# Side-chain swaps in a minibinder against a DUF3617 family protein

The binder covered a patch of β-sheet on its target, a DUF3617 family protein from Alphaproteobacteria. This surface mixed aromatic, small and charged side chains, with a loop at its edge. All structures and outcomes here came from a prediction model, and real binding may differ.

Target sequence: MKRVTGRAGTVALITAAALIAGNLPAAAESPFANLAGTWSGQGKVRLEGGKSEAIRCKAYYTTSDGGSGLGMAIRCASAANKIEMRANLSYANGSVSGSWEERTYNAAGQVTGQASSSKLTLKIQGGGLDGNMSVRLGGASQSVSISTTGSTFQGLDLSLSRG

Starting binder, 79 residues: DEIKELIAEMRETLAGYMSNNDMNRFSFLMDDLIEIAEGGESSSDDDEEENLRVLSKIMKNPEARRLFLRFMRAVRRLQ

Folding the sequences together gives this model.
Amino acid sequence: MKRVTGRAGTVALITAAALIAGNLPAAAESPFANLAGTWSGQGKVRLEGGKSEAIRCKAYYTTSDGGSGLGMAIRCASAANKIEMRANLSYANGSVSGSWEERTYNAAGQVTGQASSSKLTLKIQGGGLDGNMSVRLGGASQSVSISTTGSTFQGLDLSLSRG
Amino acid sequence: DEIKELIAEMRETLAGYMSNNDMNRFSFLMDDLIEIAEGGESSSDDDEEENLRVLSKIMKNPEARRLFLRFMRAVRRLQ
Repeated sequence: MKRVTGRAGTVALITAAALIAGNLPAAAESPFANLAGTWSGQGKVRLEGGKSEAIRCKAYYTTSDGGSGLGMAIRCASAANKIEMRANLSYANGSVSGSWEERTYNAAGQVTGQASSSKLTLKIQGGGLDGNMSVRLGGASQSVSISTTGSTFQGLDLSLSRG
Repeated sequence: DEIKELIAEMRETLAGYMSNNDMNRFSFLMDDLIEIAEGGESSSDDDEEENLRVLSKIMKNPEARRLFLRFMRAVRRLQ
């Protein structure tokens, strides 16, 4: 029986796949762009013993590194005290990392967490604090909630508006 | 609001020119200048060296300098 060397010519399948025009999403923005600008508002700080104090805050956010970096300058005041905090955050693949520094108490530490276009969920550590921070963005409004353990500072709730 | 717009334009001009730490100090400096003009007391924050560094960088950039002078004129009208 003879074998017929047949049609194993796989010569011509380079055609291809040339033009699946991808449905590319138009949005490649990092979540930090939605925070950029100036914010102000008020809220309450919660302290040990069930005490609370009214505070007023201004926040200045600046993006960098093509939108993957965020500089934060936040100043808050109560009747007796002033808090001045700075932070530098980086975003990659849904994750946030960075550092923070507070001048009044000369405290510094680290930030880790997650971000989407309208929400940051962060862990803050250092300066005698261990806590969680949530930021929610609703157009021209922003809410901030912090809960901590291990100190007389127990938490913070802010309502901020652009301007 | 002219003051807010001028600050935004300065941020845009300075963003590739300054570090994030300098931009954070810039933000506090602008806020202090507004508070002084409104008859308030400035922050007792003694970061004079950082403030001078930021001001120097603003003055070295012609566009930022021009915007800063417009900002100061607008802030002065608050008095």

The binder met target strand residues from K58 to N88 mainly through its second helix, while its third helix approached target loop residue R103. Each variant was built on, and compared with, the best design so far, called the reference. All swaps were in the binder.

## D47H

D47H underperformed the starting design in silico. In helix 3, D47 had formed a salt bridge with target R103, despite lying near the like-charged E84. Histidine is mostly neutral and probably gave up that attraction. The variant could not be placed reliably on the target.

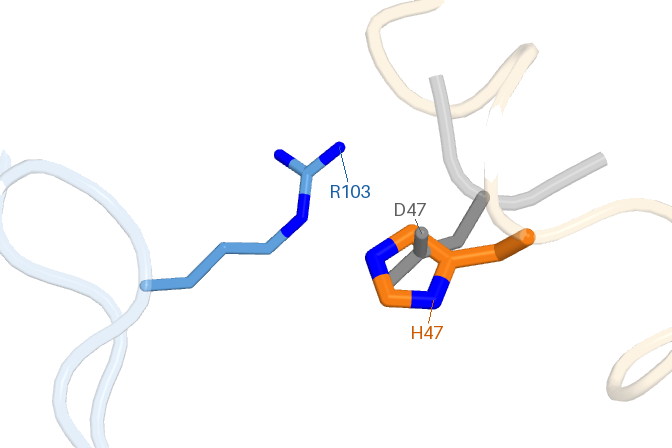
D47H beside target R103, with the old side chain gray, the new one orange and target residues blue. The close-ups each come from a single predicted structure, whose polar contacts are dashed; the text goes by what most predictions agree on, which may be fewer bonds.

## R11K and N20Q

Together, R11K and N20Q underperformed in silico. R11, in helix 1, had rested on target Y60, while N20, in helix 2, had hydrogen-bonded to target S64 and lain against G71. Even these conservative swaps alter reach, but the resulting pose was uncertain and neither could be singled out.

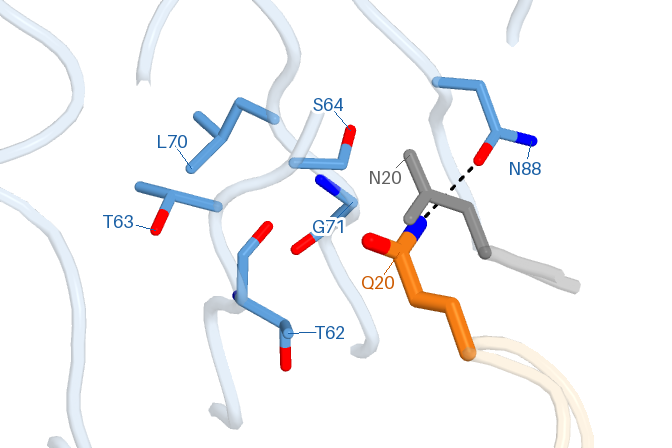
N20Q with target T62, S64 and G71.

## R25Q

The R25Q variant outperformed in silico and became the reference. In helix 2, R25 had paired with target E84 but sat close to the positive R75 and R103. Glutamine instead hydrogen-bonded to target R86, which also gained a salt bridge with binder D47 and lost its packing with binder N24. Removing a positive charge from this arginine-rich patch plausibly outweighed the lost pairing with E84.

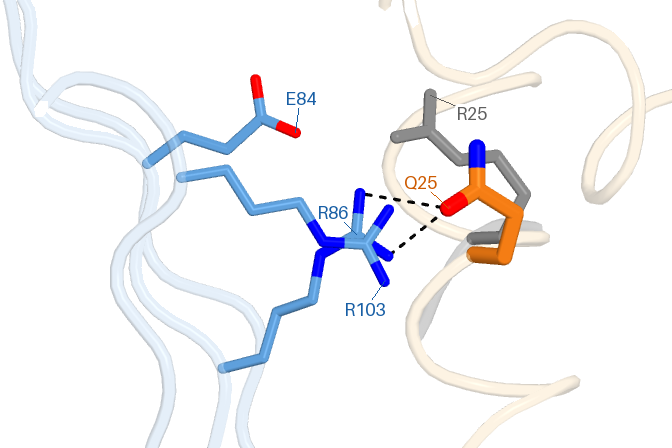
R25Q among target E84, R86 and R103.

## S27N

S27N underperformed by a wide margin in silico. The small serine in helix 2 had sat against target Y60. Asparagine left the binding mode unresolved, perhaps because there was little room beside the ring.

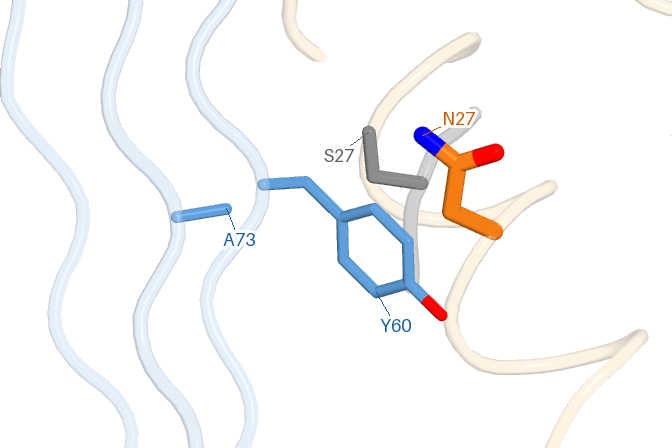
S27N next to target Y60 and A73.

## D31A

With D31A, the binder underperformed in silico. D31, in helix 2, had made salt bridges with target K58 and R75, and had both packed and hydrogen-bonded with Y60. Alanine offers neither charge nor a side-chain hydrogen bond, which may explain why no dependable pose emerged.

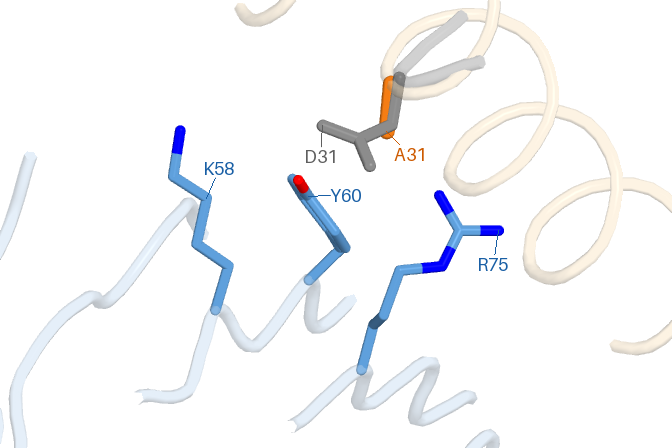
D31A with target K58, Y60 and R75.

## K4Q and D47W

The combination of K4Q and D47W underperformed in silico. K4, in helix 1, had only grazed target G163, whereas D47 had paired with target R86 and R103. Trading those salt bridges for a bulky neutral ring was a plausible cost, though not separable from K4Q. The placement was unreliable.

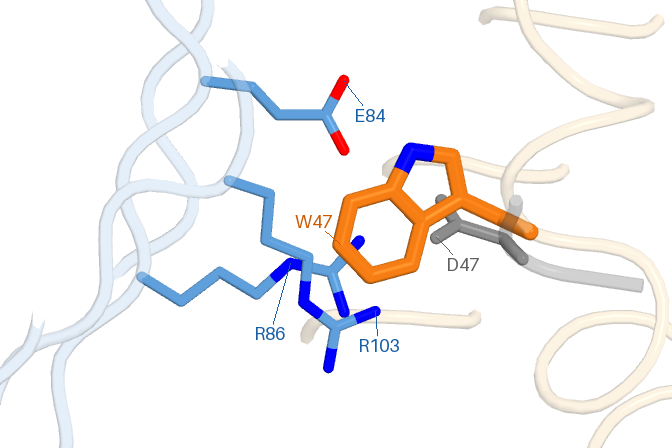
D47W near target E84, R86 and R103, with the variant overlaid on the earlier pose.

## K4E and F28Y

Combining K4E with F28Y gave a variant that greatly underperformed in silico. F28, in helix 2, had packed across target A73, I74, R75, E84 and R86. Tyrosine adds a hydroxyl that may have fitted poorly there, although the charge reversal at the peripheral K4 could also have mattered. No clear docking arrangement remained.

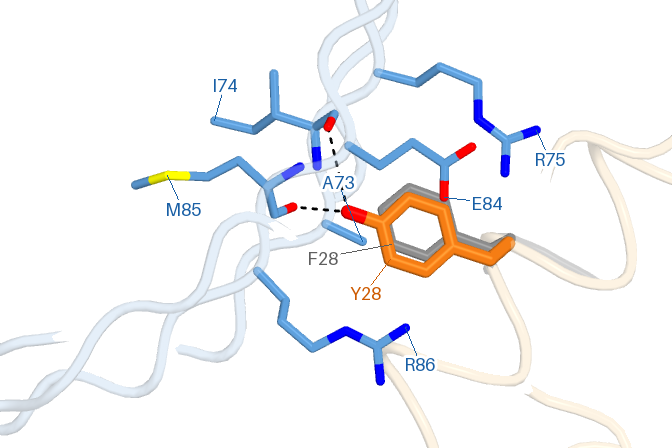
F28Y against target A73, I74, R75, E84 and R86.

## D31N and S43D

D31N with S43D underperformed severely in silico. Asparagine kept the shape of D31 but lacked the charge that had paired with target K58 and R75. S43, in a binder loop, had hydrogen-bonded to target R75. The pose became doubtful, consistent with a need for an acid at binder position 31, though the swaps were not separated.

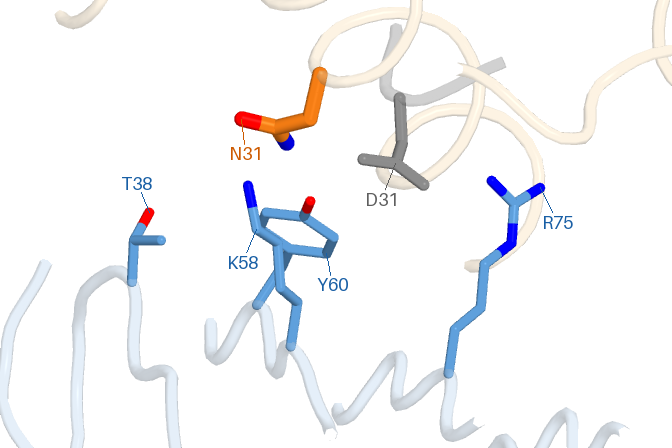
D31N with target K58, Y60 and R75.

## N24D and D47E

N24D and D47E together performed about level with the reference in silico and were not kept. The pose, however, changed. N24, in helix 2, had packed on target G71 and A73 and hydrogen-bonded to N88 and the backbone of M72 and A87. D24 instead packed and paired with target R56, while E47 left target R86 and R103 to lie on Y60 and pair with R75. The acids thus found other arginines without a net gain.

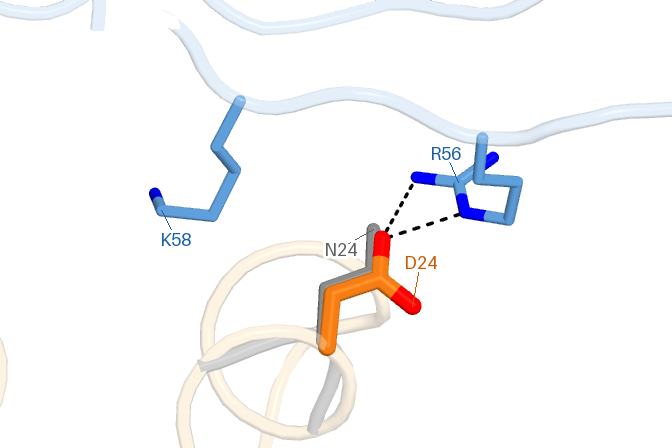
N24D near target R56 and K58, with the old binder overlaid on the new pose.

## R11Q and M18L

The variant carrying R11Q and M18L outperformed in silico, and both swaps were carried forward. R11 had packed on target Y60 and hydrogen-bonded to T62, whereas Q11 merely brushed that area. Binder loop position 18 made no persistent target contact as either methionine or leucine. The contacts did not explain the gain.

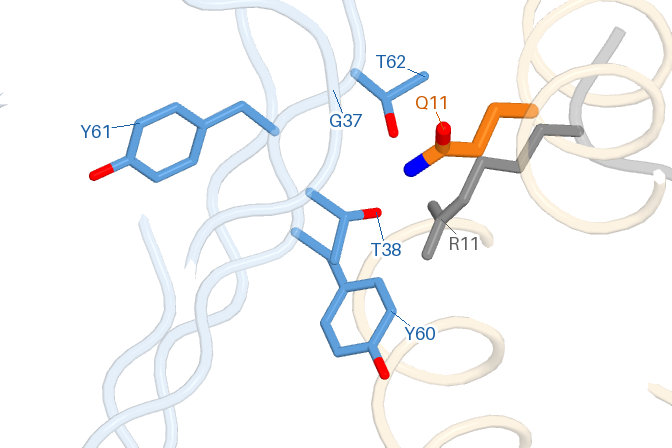
R11Q near target G37, T38, Y60, Y61 and T62.

## Q11K and Q25K

In silico, Q11K plus Q25K underperformed heavily. Q11 had only skimmed the target, while Q25 had hydrogen-bonded to target R86. Both swaps restored positive charge, and repulsion between K25 and the target's arginines would fit the earlier R25Q result. With the pose undetermined, this remained an inference.

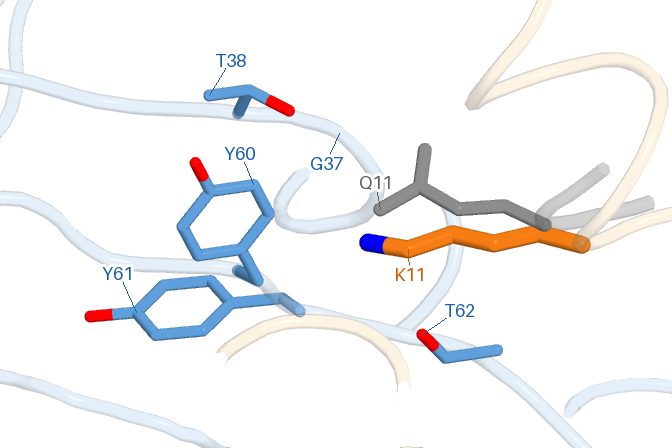
Q11K near target T38, Y60 and T62, with the variant overlaid on the earlier pose.

## F28E and D47E

F28E paired with D47E also underperformed greatly in silico. Glutamate replaced the ring lying across target A73, I74 and R75 with a charge close to target E84. D47E kept its charge but lengthened the side chain that had paired with target R86 and R103. Lost aromatic packing seemed the likelier reason that no credible complex formed.

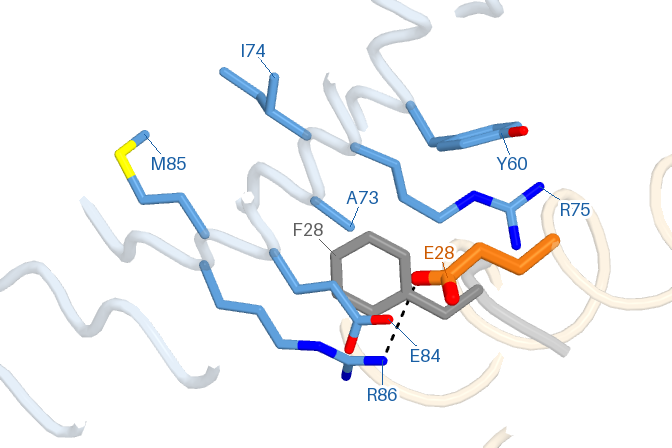
F28E among target A73, I74, R75, E84 and R86.

## A15V and S27D

The A15V and S27D variant markedly underperformed in silico. A15, in a binder loop, had lightly touched target T62 and T63, and S27 had rested on target Y60. Both side chains grew, and the binder's position became uncertain. Crowding at Y60 would agree with S27N, though valine may have contributed.

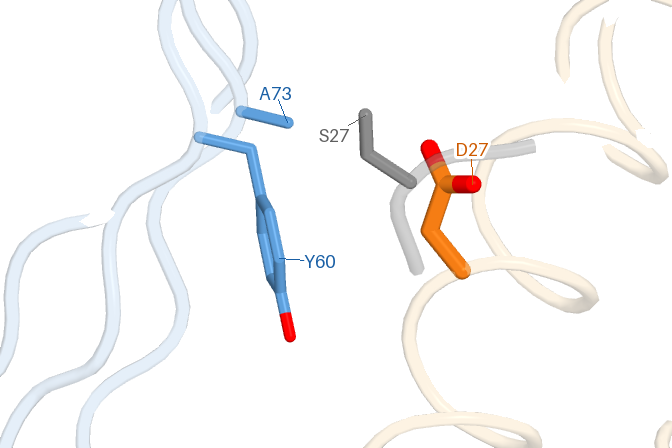
S27D beside target Y60 and A73.

## N20P and S27G

N20P together with S27G outperformed in silico, giving a new reference. Proline, which often suits the start of a helix, packed on target T62 and S64, replacing the hydrogen bond to S64 and the contact with G71. G27 hydrogen-bonded to target Y60 through its backbone. Binder N24 gave up packing on target G71 and bonds to the M72 and A87 backbone, instead packing on Y60 and Y61 and bonding to the Y60 backbone. Glycine may have let the helix settle closer, but neither swap was tested alone.

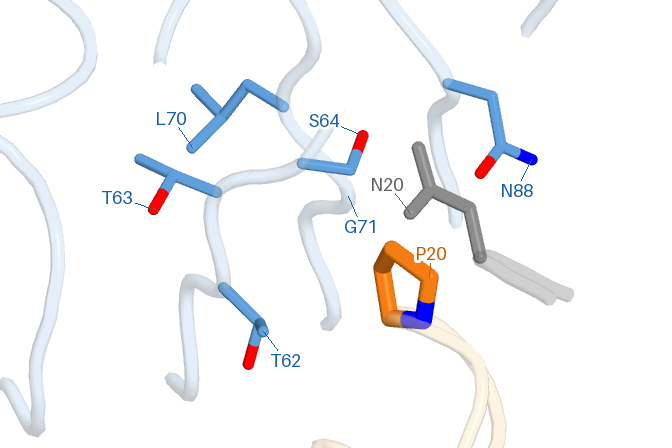
N20P with target T62, S64 and G71.

## F28L and D32R

A large underperformance in silico followed F28L and D32R. F28 had by then packed on target K58, Y60, A73, I74 and R75, and D32, in helix 2, had formed a salt bridge with R75. Leucine offers a smaller surface, and arginine would be expected to repel R75. Either could account for the poorly defined pose.

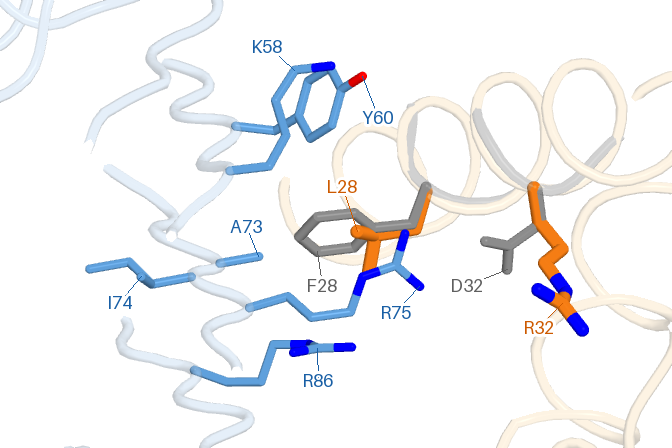
F28L and D32R near target Y60, A73 and R75, with the variant overlaid on the earlier pose.

## F28Y and D47A

F28Y with D47A underperformed sharply in silico, and no trustworthy placement was found. In this reference, D47 had no salt bridge and merely lay near the like-charged target E84. Suspicion therefore fell more on adding a hydroxyl to the closely packed F28 ring, although this was not isolated.

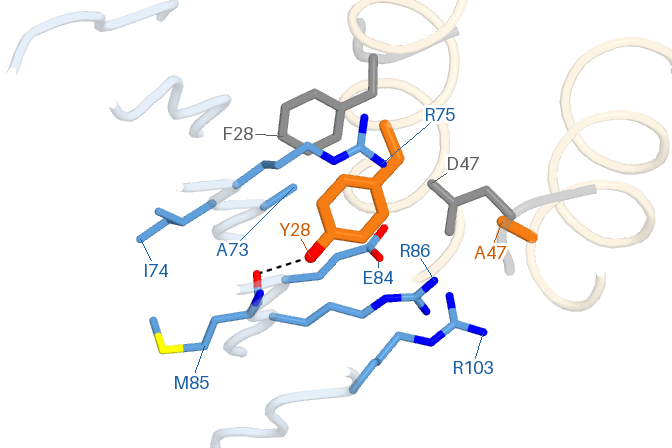
F28Y and D47A with target A73, R75, E84 and R103.

## F28Y and D31K

Alongside D31K, F28Y again underperformed by far in silico. D31 had paired with target K58 and had packed and hydrogen-bonded with Y60. Lysine would face a like charge there, possibly compounding a poor fit of the tyrosine. The model could not settle on a pose.

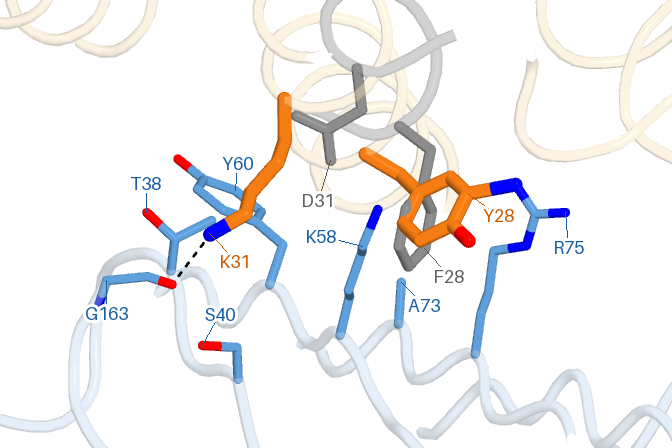
F28Y and D31K with target K58, Y60, A73 and R75.

## S43D

S43D alone roughly matched the reference in silico and was not adopted. The loop serine no longer had a lasting target contact. Aspartate gained a salt bridge with target K82, while binder N24 lost its packing on target Y61. A peripheral ion pair apparently added little.

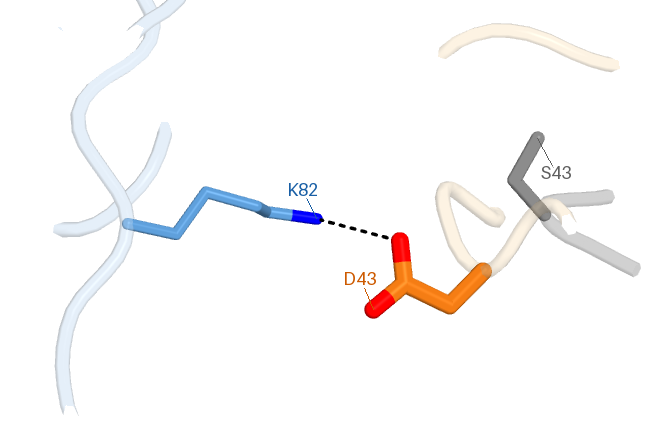
S43D beside target K82.

## The best design and what the target favored

The best design carried R11Q, M18L, N20P, R25Q and S27G. It far outperformed the starting binder in silico, and its interface was predicted with confidence.

Final binder: DEIKELIAEMQETLAGYLSPNDMNQFGFLMDDLIEIAEGGESSSDDDEEENLRVLSKIMKNPEARRLFLRFMRAVRRLQ

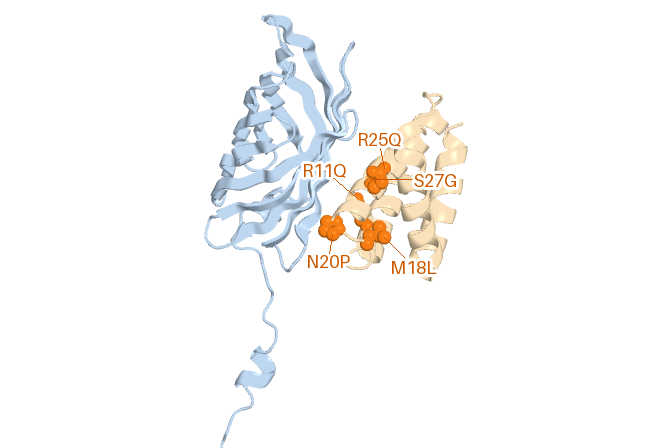
The whole final complex, with the target pale blue, the binder pale orange and side chains that differ from the start as orange spheres.

The predictions favored an interface carried by binder helix 2. At its center, F28 lay across target Y60, A73 and their neighbors, D31 engaged target K58 and Y60, and D32 paired with target R75. Binder position 27 suited a minimal residue against target Y60, and position 25 a neutral polar one beside target R86.

Around this center, binder P20 and M23 packed on target T62, binder N21 hydrogen-bonded to target N88, and binder N24 bonded to the target backbone and T62. From helix 3, E50 paired with target R103. Of these, N21, M23 and E50 were never varied.

The predictions argued against positive charge at binder position 25, side chains larger than serine at 27, and loss of the acid at 31. Every variant that replaced F28, reversed the charge at 32 or removed the acid at 47 also underperformed, though nearly all of that evidence came from paired swaps.